Client: The target is an N-acetyltransferase from Oceanospirillales, possibly just one domain of it, with this sequence: MTSERLEITPLRLADAGDILRLLNDADFLRFIGDRGVRTLEDACDYLRRGPLQSYSRHGIGLWRVGLRQTGAMIGVCGLLCREPLEMPDLGYALLMEFRHQGYAREASQRVLDYARDGLQLPRVLALVDPLNEDSIGLLNRLGFRPLKQLQLEAQGPSLLLLVKRLAPRSGPLRVTPAPSRGGAC

The starting minibinder is: MRRGFASPLAFLYYLFAQALGDPENFERYRSELESAYRAFGERELSPRDREVVEDMLDVIEESR

The predicted pose of the binder on its target:
């Protein structure tokens, strides 16, 4: 996948150093959580059990976001399959120095276009800490709307679940409601 | 509008989030959300943003 400034590709074990840095970023720890990943080997295990396994099982997951001009990884963005959810959810995280430059919006929009055009999903979900103002602002600009509150883990934070309905790229007048079918997770 | 928030919608989202995240103060934050929305919703929110707030209110009602 490509956009104006970004290339979105599968994560690889070679990305472990950048992943280690991302997972220990202060905002990542605050809003997403501490995965206990402290070493390069921990980061490799995270990649094997997380994104790489997701690609094998679902054909989707968190992808590497890199700058087209330099090849540098700036973060991750993708579609996550979570057991309690019936549709994939959009997830993203950027390294601190790449925030507030429109990259998260650009990557997220490209992933949403793929969800619509490549996967033909009727909708995509998002989970966000309600106190994460930047993410809520981004999700609102991407067309997500509040759906409900939920808790993924018994001891985890209460999260806001949002939804974005995906429309066909173009189409004639419809005589029926938008399809409710979607990819199962 | 409260100082320290980027927009009226951001402030309403904050109140919404506090209501959902603090069950002991749910009714207080719900009341503040509704009051703030009534005070400036038409004047300071786009039609699209008002729809988002109505979705917040639906979630709040479902959580009662």
């Amino acid at each position: 996948m490509t956009s104006e400034r970004l290339e979105i590709t599968p994560l690889r074990l070679a990305d472990a150093g950048d992943i280690l840095r991302l997972l220990n970023d202060a905002d990542f720890l605050r809003f997403i959580g501490d995965r206990g990943v402290r070493t390069l080997e921990d980061a490799c295990d995270y990649l094997r059990r997380g994104p790489l396994q997701s690609y094998s099982r679902h054909g989707i997951g968190l992808w590497r976001v890199g700058l087209r001009q330099t090849g540098a990884m700036i973060g991750v963005c993708g579609l996550l399959c979570r057991e309690p959810l019936e549709m994939p959810d959009l997830g993203y995280a950027l390294l601190m120095e790449f925030r507030h430059q429109g990259y998260a919006r650009e990557a997220s929009q490209r992933v949403l276009d793929y969800a619509r055009d490549g996967l033909q999903l009727p909708r995509v979900l998002a989970l966000v800490d309600p106190l994460n103002e930047d993410s809520i602002g981004l999700l609102n600009r991407l067309g997500f709307r509040p759906l409900k509150q939920l808790q993924l883990e018994a001891q985890g934070p209460s999260l806001l679940l949002l939804v974005k309905r995906l429309a066909p790229r173009s189409g004639p007048l419809r005589v029926t409601p938008a399809p409710s079918r979607g990819g199962a997770c | 509008m409260r100082r320290g928030f980027a927009s009226p919608l951001a402030f309403l989202y904050y109140l919404f989030a506090q209501a959902l995240g603090d069950p002991e103060n749910f009714e207080r934050y719900r009341s503040e959300l509704e009051s703030a929305y009534r005070a400036f919703g038409e004047r300071e929110l786009s039609p699209r943003d008002r729809e988002v707030v109505e979705d917040m209110l639906d979630v709040i009602e479902e959580s009662r």

Consultant: All the structures and binding effects we discuss are computed predictions, and none is a measurement.

Client: The first mutant is Y13R/F16W/L20Y/E51R. In the binder's first helix, Y13 rests against the target's I136, P146 and L160, F16 against P146 and L160, and L20 against Q149, with a backbone hydrogen bond. In the third helix, E51 makes a salt bridge and a backbone hydrogen bond with the target's R145. How does it fare?

Consultant: Predicted binding is greatly reduced, and the mutant has no reliable placement on the target. Y13R brings a charge to a nonpolar patch, E51R faces R145 with a like charge, and the other two add bulk. Any of these could contribute. The starting design remains our reference, the best so far.

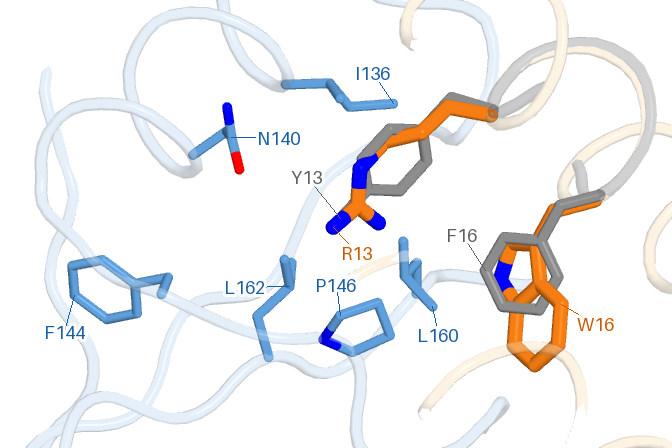
Y13R and F16W overlaid on the earlier pose near the target's I136, P146 and L160, with old side chains gray, new ones orange and target residues blue. In every panel, a dashed line is a polar contact in that particular model; the description keeps to bonds found in a majority of the models.

Client: What about V59P alone? V59, in the third helix, touches the target's P146, L147 and K148.

Consultant: The calculation strongly disfavors it and finds no dependable bound arrangement. Proline lacks the amide hydrogen that a helix uses for hydrogen bonding, so it probably distorts this stretch of the binder.

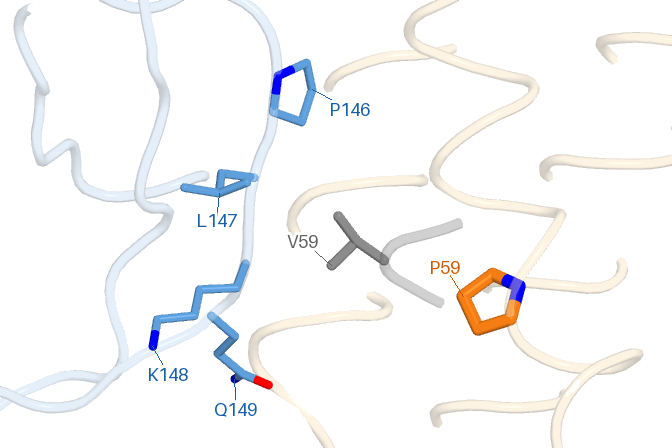
V59P overlaid on the earlier pose, beside the target's P146, L147 and K148.

Client: Next is L9E, in the first helix. The leucine only grazes the target's N140.

Consultant: This is a much poorer predicted binder, with an uncertain position on the target. So slight a contact does not explain the loss. Perhaps the leucine supports the binder's own packing, or a charge is poorly tolerated there.

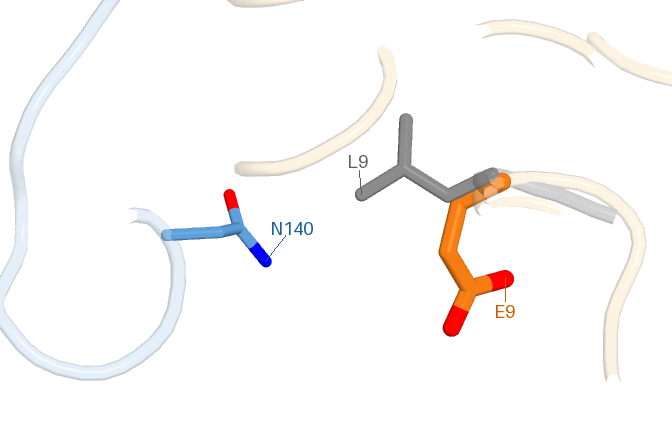
L9E overlaid on the earlier pose, near the target's N140.

Client: And F5Y/Y14M/E51R/E62D? F5, in a loop, brushes the target's E133, and E62, in the third helix, brushes L147. Y14, in the first helix, lies against L131, and E51 pairs with R145.

Consultant: Predicted binding is far weaker, and no trustworthy complex emerges. Charge reversal opposite R145 is again a suspect, as is the loss of the ring against L131, but the mutations cannot be judged separately.

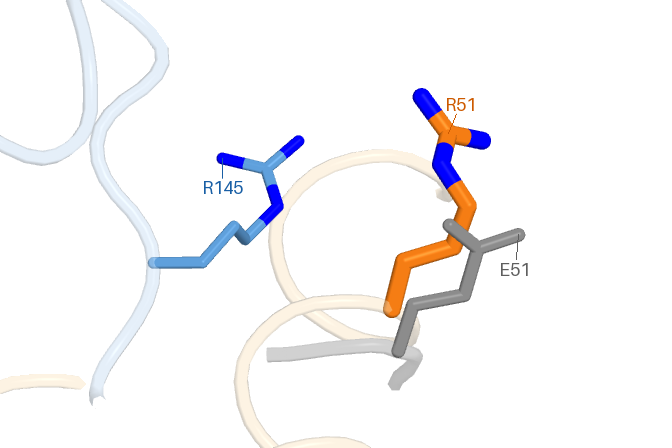
E51R and the target's R145.

Client: Suppose the binder's L9, with its faint contact to N140, becomes alanine instead: L9A.

Consultant: That too is heavily disfavored by the calculation, with no settled binding mode. Alanine is uncharged and suits helices, so charge cannot account for both results at this position. The likelier common cause is losing leucine's nonpolar bulk, which may help hold the binder in shape.

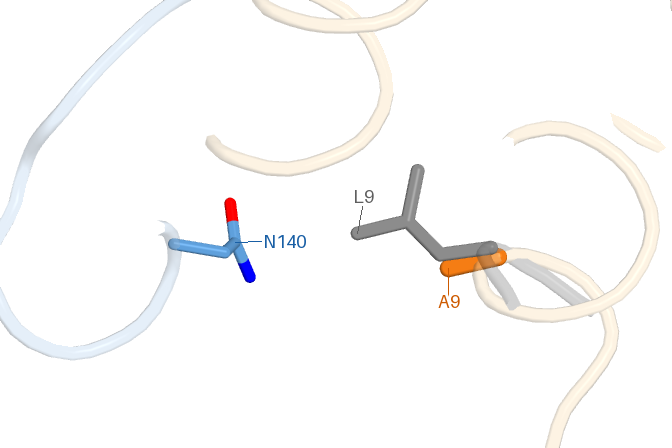
L9A overlaid on the earlier pose, near the target's N140.

Client: Now A17Q/R48E/E51Y/D55V. A17, in the first helix, touches the target's P130. In the third, R48 hydrogen-bonds to N140, E51 and D55 both form salt bridges with R145, and D55 also lies against P146.

Consultant: Predicted binding is sharply reduced, and the model cannot place the mutant with confidence. Both acidic partners of R145 disappear while R48 reverses its charge, which plausibly dismantles the polar side of the interface. It says little about A17Q by itself.

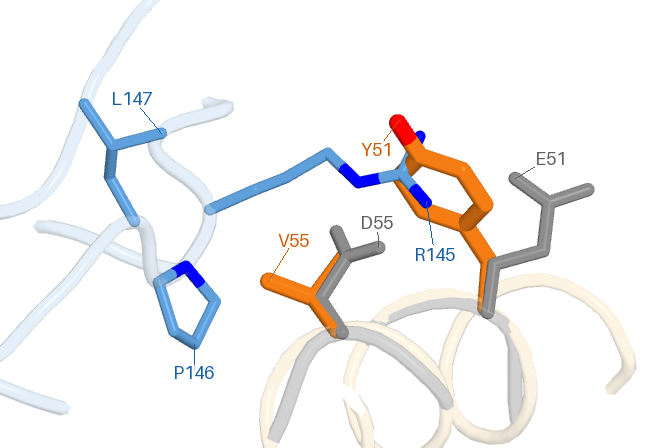
E51Y and D55V overlaid on the earlier pose, by the target's R145, P146 and L147.

Client: What does L20W do? The binder's L20 sits against the target's Q149 and makes a backbone hydrogen bond to it.

Consultant: It gives a far poorer predicted binder, without a convincing docked structure. Tryptophan's rigid double ring may simply be too large for the space beside this target strand.

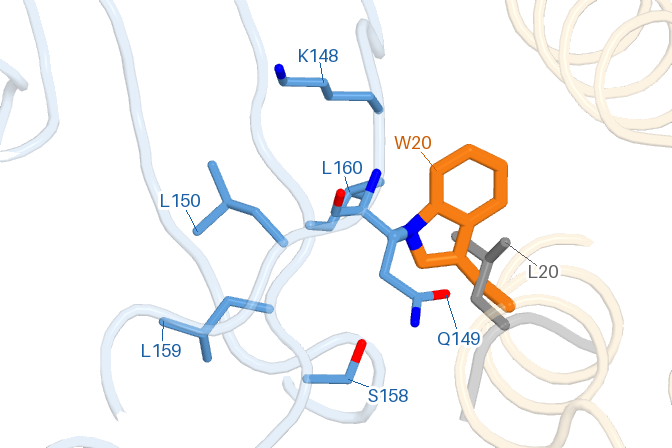
L20W near the target's K148, Q149 and L150.

Client: Then V59I, replacing the valine that meets the target's P146, L147 and K148.

Consultant: Predicted binding is greatly improved, and this mutant becomes the reference. I59 lies against P146 and L147, no longer K148. Elsewhere, the binder's D55 stops packing against R145, and its R48 comes close to that like-charged residue. These shifts do not obviously explain so large a gain. My inference is that one extra carbon fills the nonpolar space better while, unlike proline, preserving the helix.

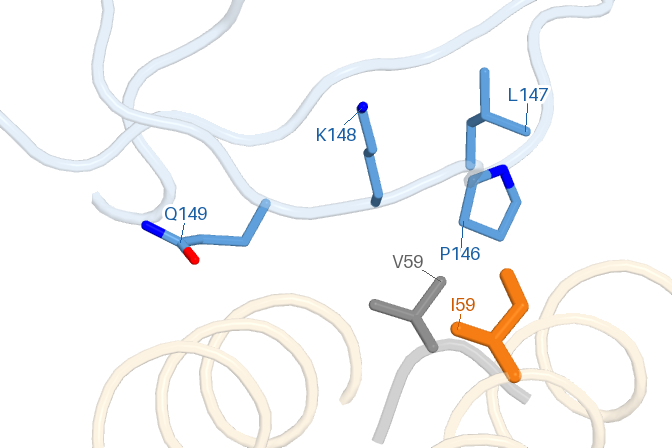
V59I beside the target's P146, L147 and K148.

Client: With I59 in place, how about A17H? The alanine now touches the target's P130 and L160.

Consultant: The calculation favors it, so H17 joins I59 in the reference. Histidine keeps those contacts, reaches S158 and L159, and hydrogen-bonds to both the side chain and the backbone of S158. The binder's R48 loses a hydrogen bond to N140. A ring with a polar nitrogen probably suits this spot because it can cover nonpolar surface and bond to the serine at once.

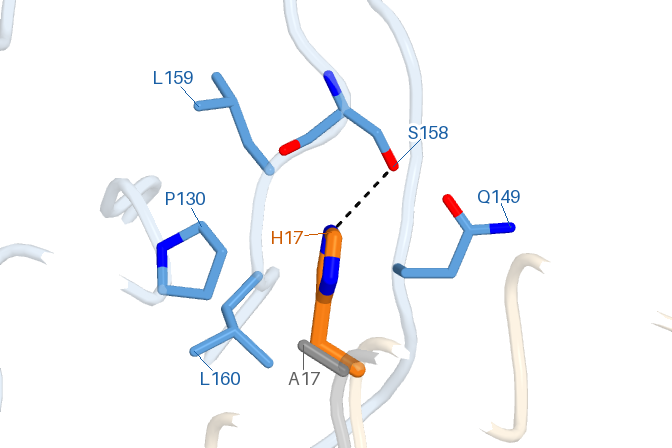
A17H among the target's P130, S158, L159 and L160.

Client: Take Y13R by itself. In this reference, the tyrosine nestles among the target's I136, P146, L160 and L162.

Consultant: Predicted binding is much weaker, and the bound position becomes unreliable. Those target residues form a hydrophobic patch that suits an aromatic ring, and burying arginine's charge there is likely costly. This mutation could have been enough to undo the first mutant, although the background differs.

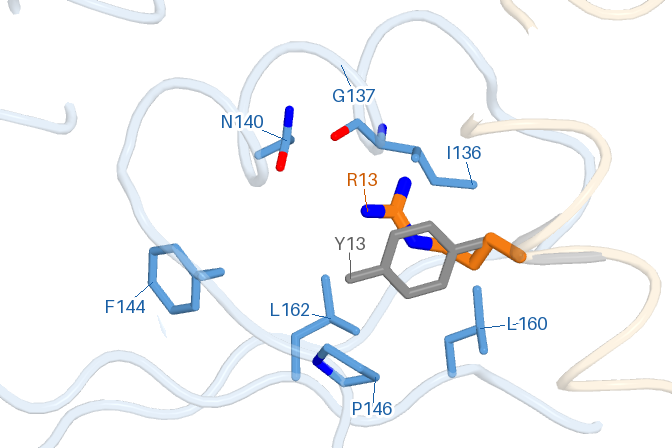
Y13R overlaid on the earlier pose, amid the target's I136, P146, L160 and L162.

Client: Next comes Y13M/Y14V/L20I/R48I. Y13 occupies that patch, Y14 touches the target's L131, and L20 meets K148 and Q149. R48 now hydrogen-bonds to the backbone of G143 and F144, close to R145.

Consultant: The mutant is strongly disfavored by the calculation, which yields no credible complex. All the replacements are nonpolar, so hydrophobicity alone seems insufficient. Two aromatic rings go, along with R48's hydrogen bonds, and I cannot tell which loss matters most.

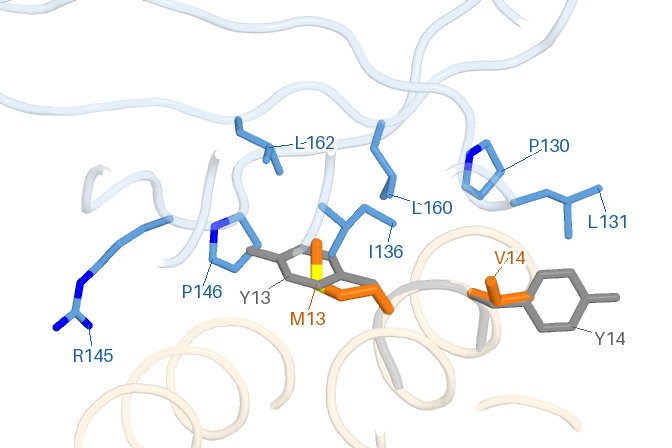
Y13M and Y14V overlaid on the earlier pose, near the target's L131, I136, P146 and L160.

Client: And A6R/G21S/D55E/D58S? A6, in a loop, makes a backbone hydrogen bond to the target's E133, and G21, in the first helix, just reaches Q149. D55 pairs with R145 and touches P146, while D58, in the same helix, has no lasting target contact.

Consultant: This is a better predicted binder, and all four mutations enter the reference. R6 keeps the backbone bond, S21 settles against Q149, and S58 still makes no consistent contact. E55 retains the salt bridge and the P146 contact, and also lies along R145. Glutamate's extra reach and serine's added surface may both help, but neither can be credited alone.

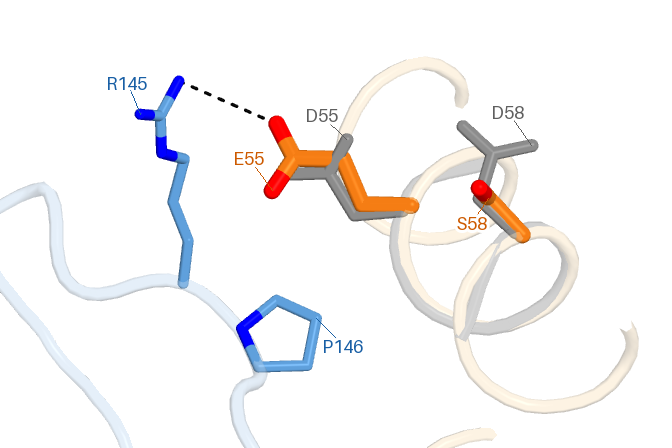
D55E and D58S by the target's R145 and P146.

Client: What about L20I on its own, where the leucine touches the target's K148 and Q149?

Consultant: Predicted binding is essentially unchanged, so the reference keeps leucine. Isoleucine meets the same residues, though the binder's H17 loses touch with L159. The position seems to accept another aliphatic side chain of the same size, where it did not accept tryptophan. L20I is therefore an unlikely cause of the earlier loss with Y13M/Y14V/L20I/R48I.

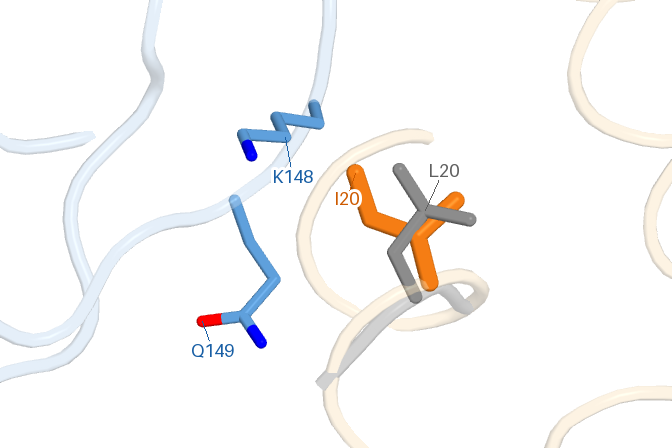
L20I beside the target's K148 and Q149.

Client: Now H17W. The histidine contacts the target's P130, S158, L159 and L160, and hydrogen-bonds to S158.

Consultant: The calculation shows no clear preference, and H17 stays. Tryptophan reproduces the contacts, including the hydrogen bonds to the side chain and backbone of S158. Both residues offer a flat ring with an NH group, which may be what matters here, while extra size brings no evident benefit.

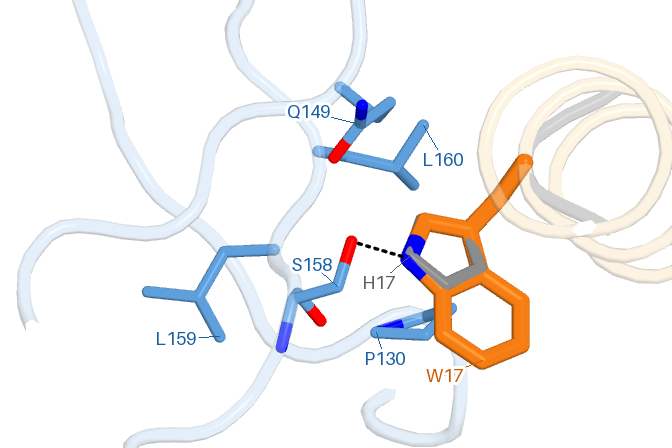
H17W among the target's P130, S158, L159 and L160.

Client: How does A10S/F16Y/L20N/E55D do? A10, in the first helix, touches the target's E133, F16 covers P146 and L160, and L20 meets K148 and Q149. E55 lies against P146 and R145 and forms the salt bridge.

Consultant: Predicted binding is reduced, so the reference stands. S10 still touches E133, and Y16 keeps its contacts and adds a hydrogen bond to the backbone of L147. The binder's R6 gains a salt bridge with E133, and its S21 trades contact with Q149 for a hydrogen bond to S158. However, N20 loses K148, and D55 keeps the salt bridge but no longer packs along R145. The new polar bonds may not repay the lost packing, since polar groups must shed water to form them.

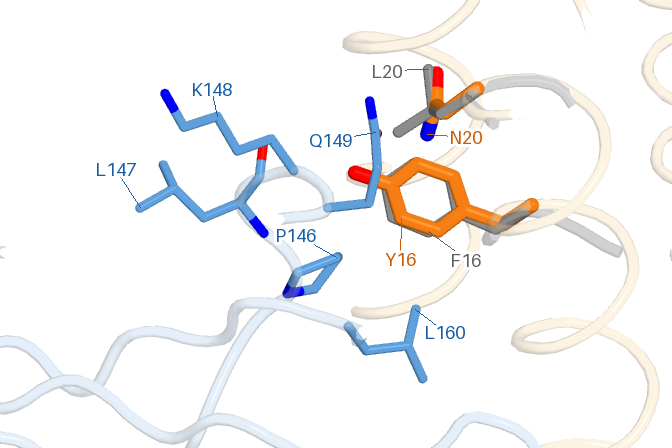
F16Y and L20N near the target's P146, L147, K148, Q149 and L160.

Client: And M56F? The methionine, in the third helix, rests against the target's P146.

Consultant: It is a much poorer predicted binder. F56 still touches P146, so the contacts leave the drop unexplained. A rigid ring may fit badly where flexible methionine can adapt.

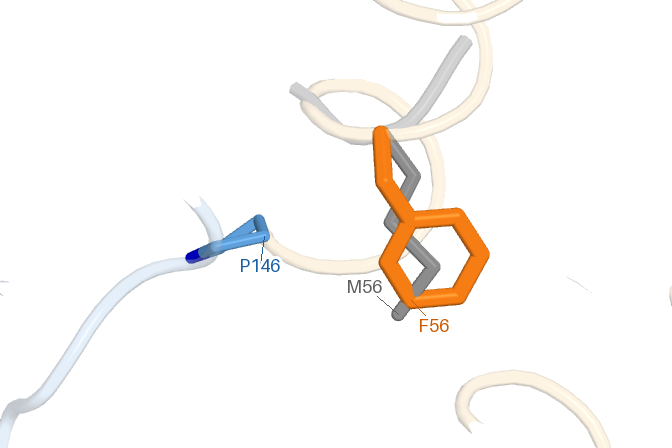
M56F next to the target's P146.

Client: Which design comes out best overall?

Consultant: The reference carrying A6R/A17H/G21S/D55E/D58S/V59I. Its predicted binding is far stronger than the starting design's, and its interface is modelled with confidence. Its sequence is: MRRGFRSPLAFLYYLFHQALSDPENFERYRSELESAYRAFGERELSPRDREVVEEMLSIIEESR

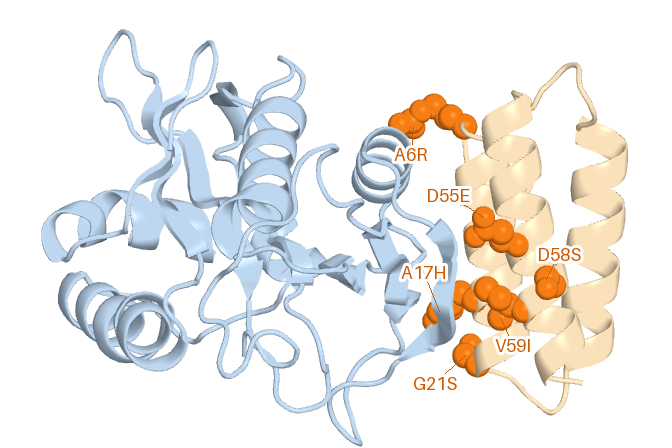
The whole final complex, with the target pale blue, the binder pale orange and side chains that differ from the start as orange spheres.

Client: So what does this target want from a binder?

Consultant: The predictions favor nonpolar cover over the target's I136, P146, L147, L160 and L162. The binder supplies it with aromatic Y13 and F16 and with V52, M56 and I59, where isoleucine does much better than valine. They also favor a hydrogen-bonding ring, histidine or tryptophan, at binder position 17 beside the target's S158, leucine or isoleucine at 20, and leucine retained at 9.

Around that core, the binder's E55 pairs with R145, R48 and D49 hydrogen-bond to N140, F5 and Y14 cover L131, and the backbone of R6 and S7 bonds to E133. These contacts are modelled, but their individual worth is untested.

The calculations argue against arginine at binder position 13, alanine or glutamate at 9, tryptophan at 20, phenylalanine at 56 and proline at 59. Less certainly, they discourage removing the acidic partners of the target's R145 or trading close packing for extra polar bonds.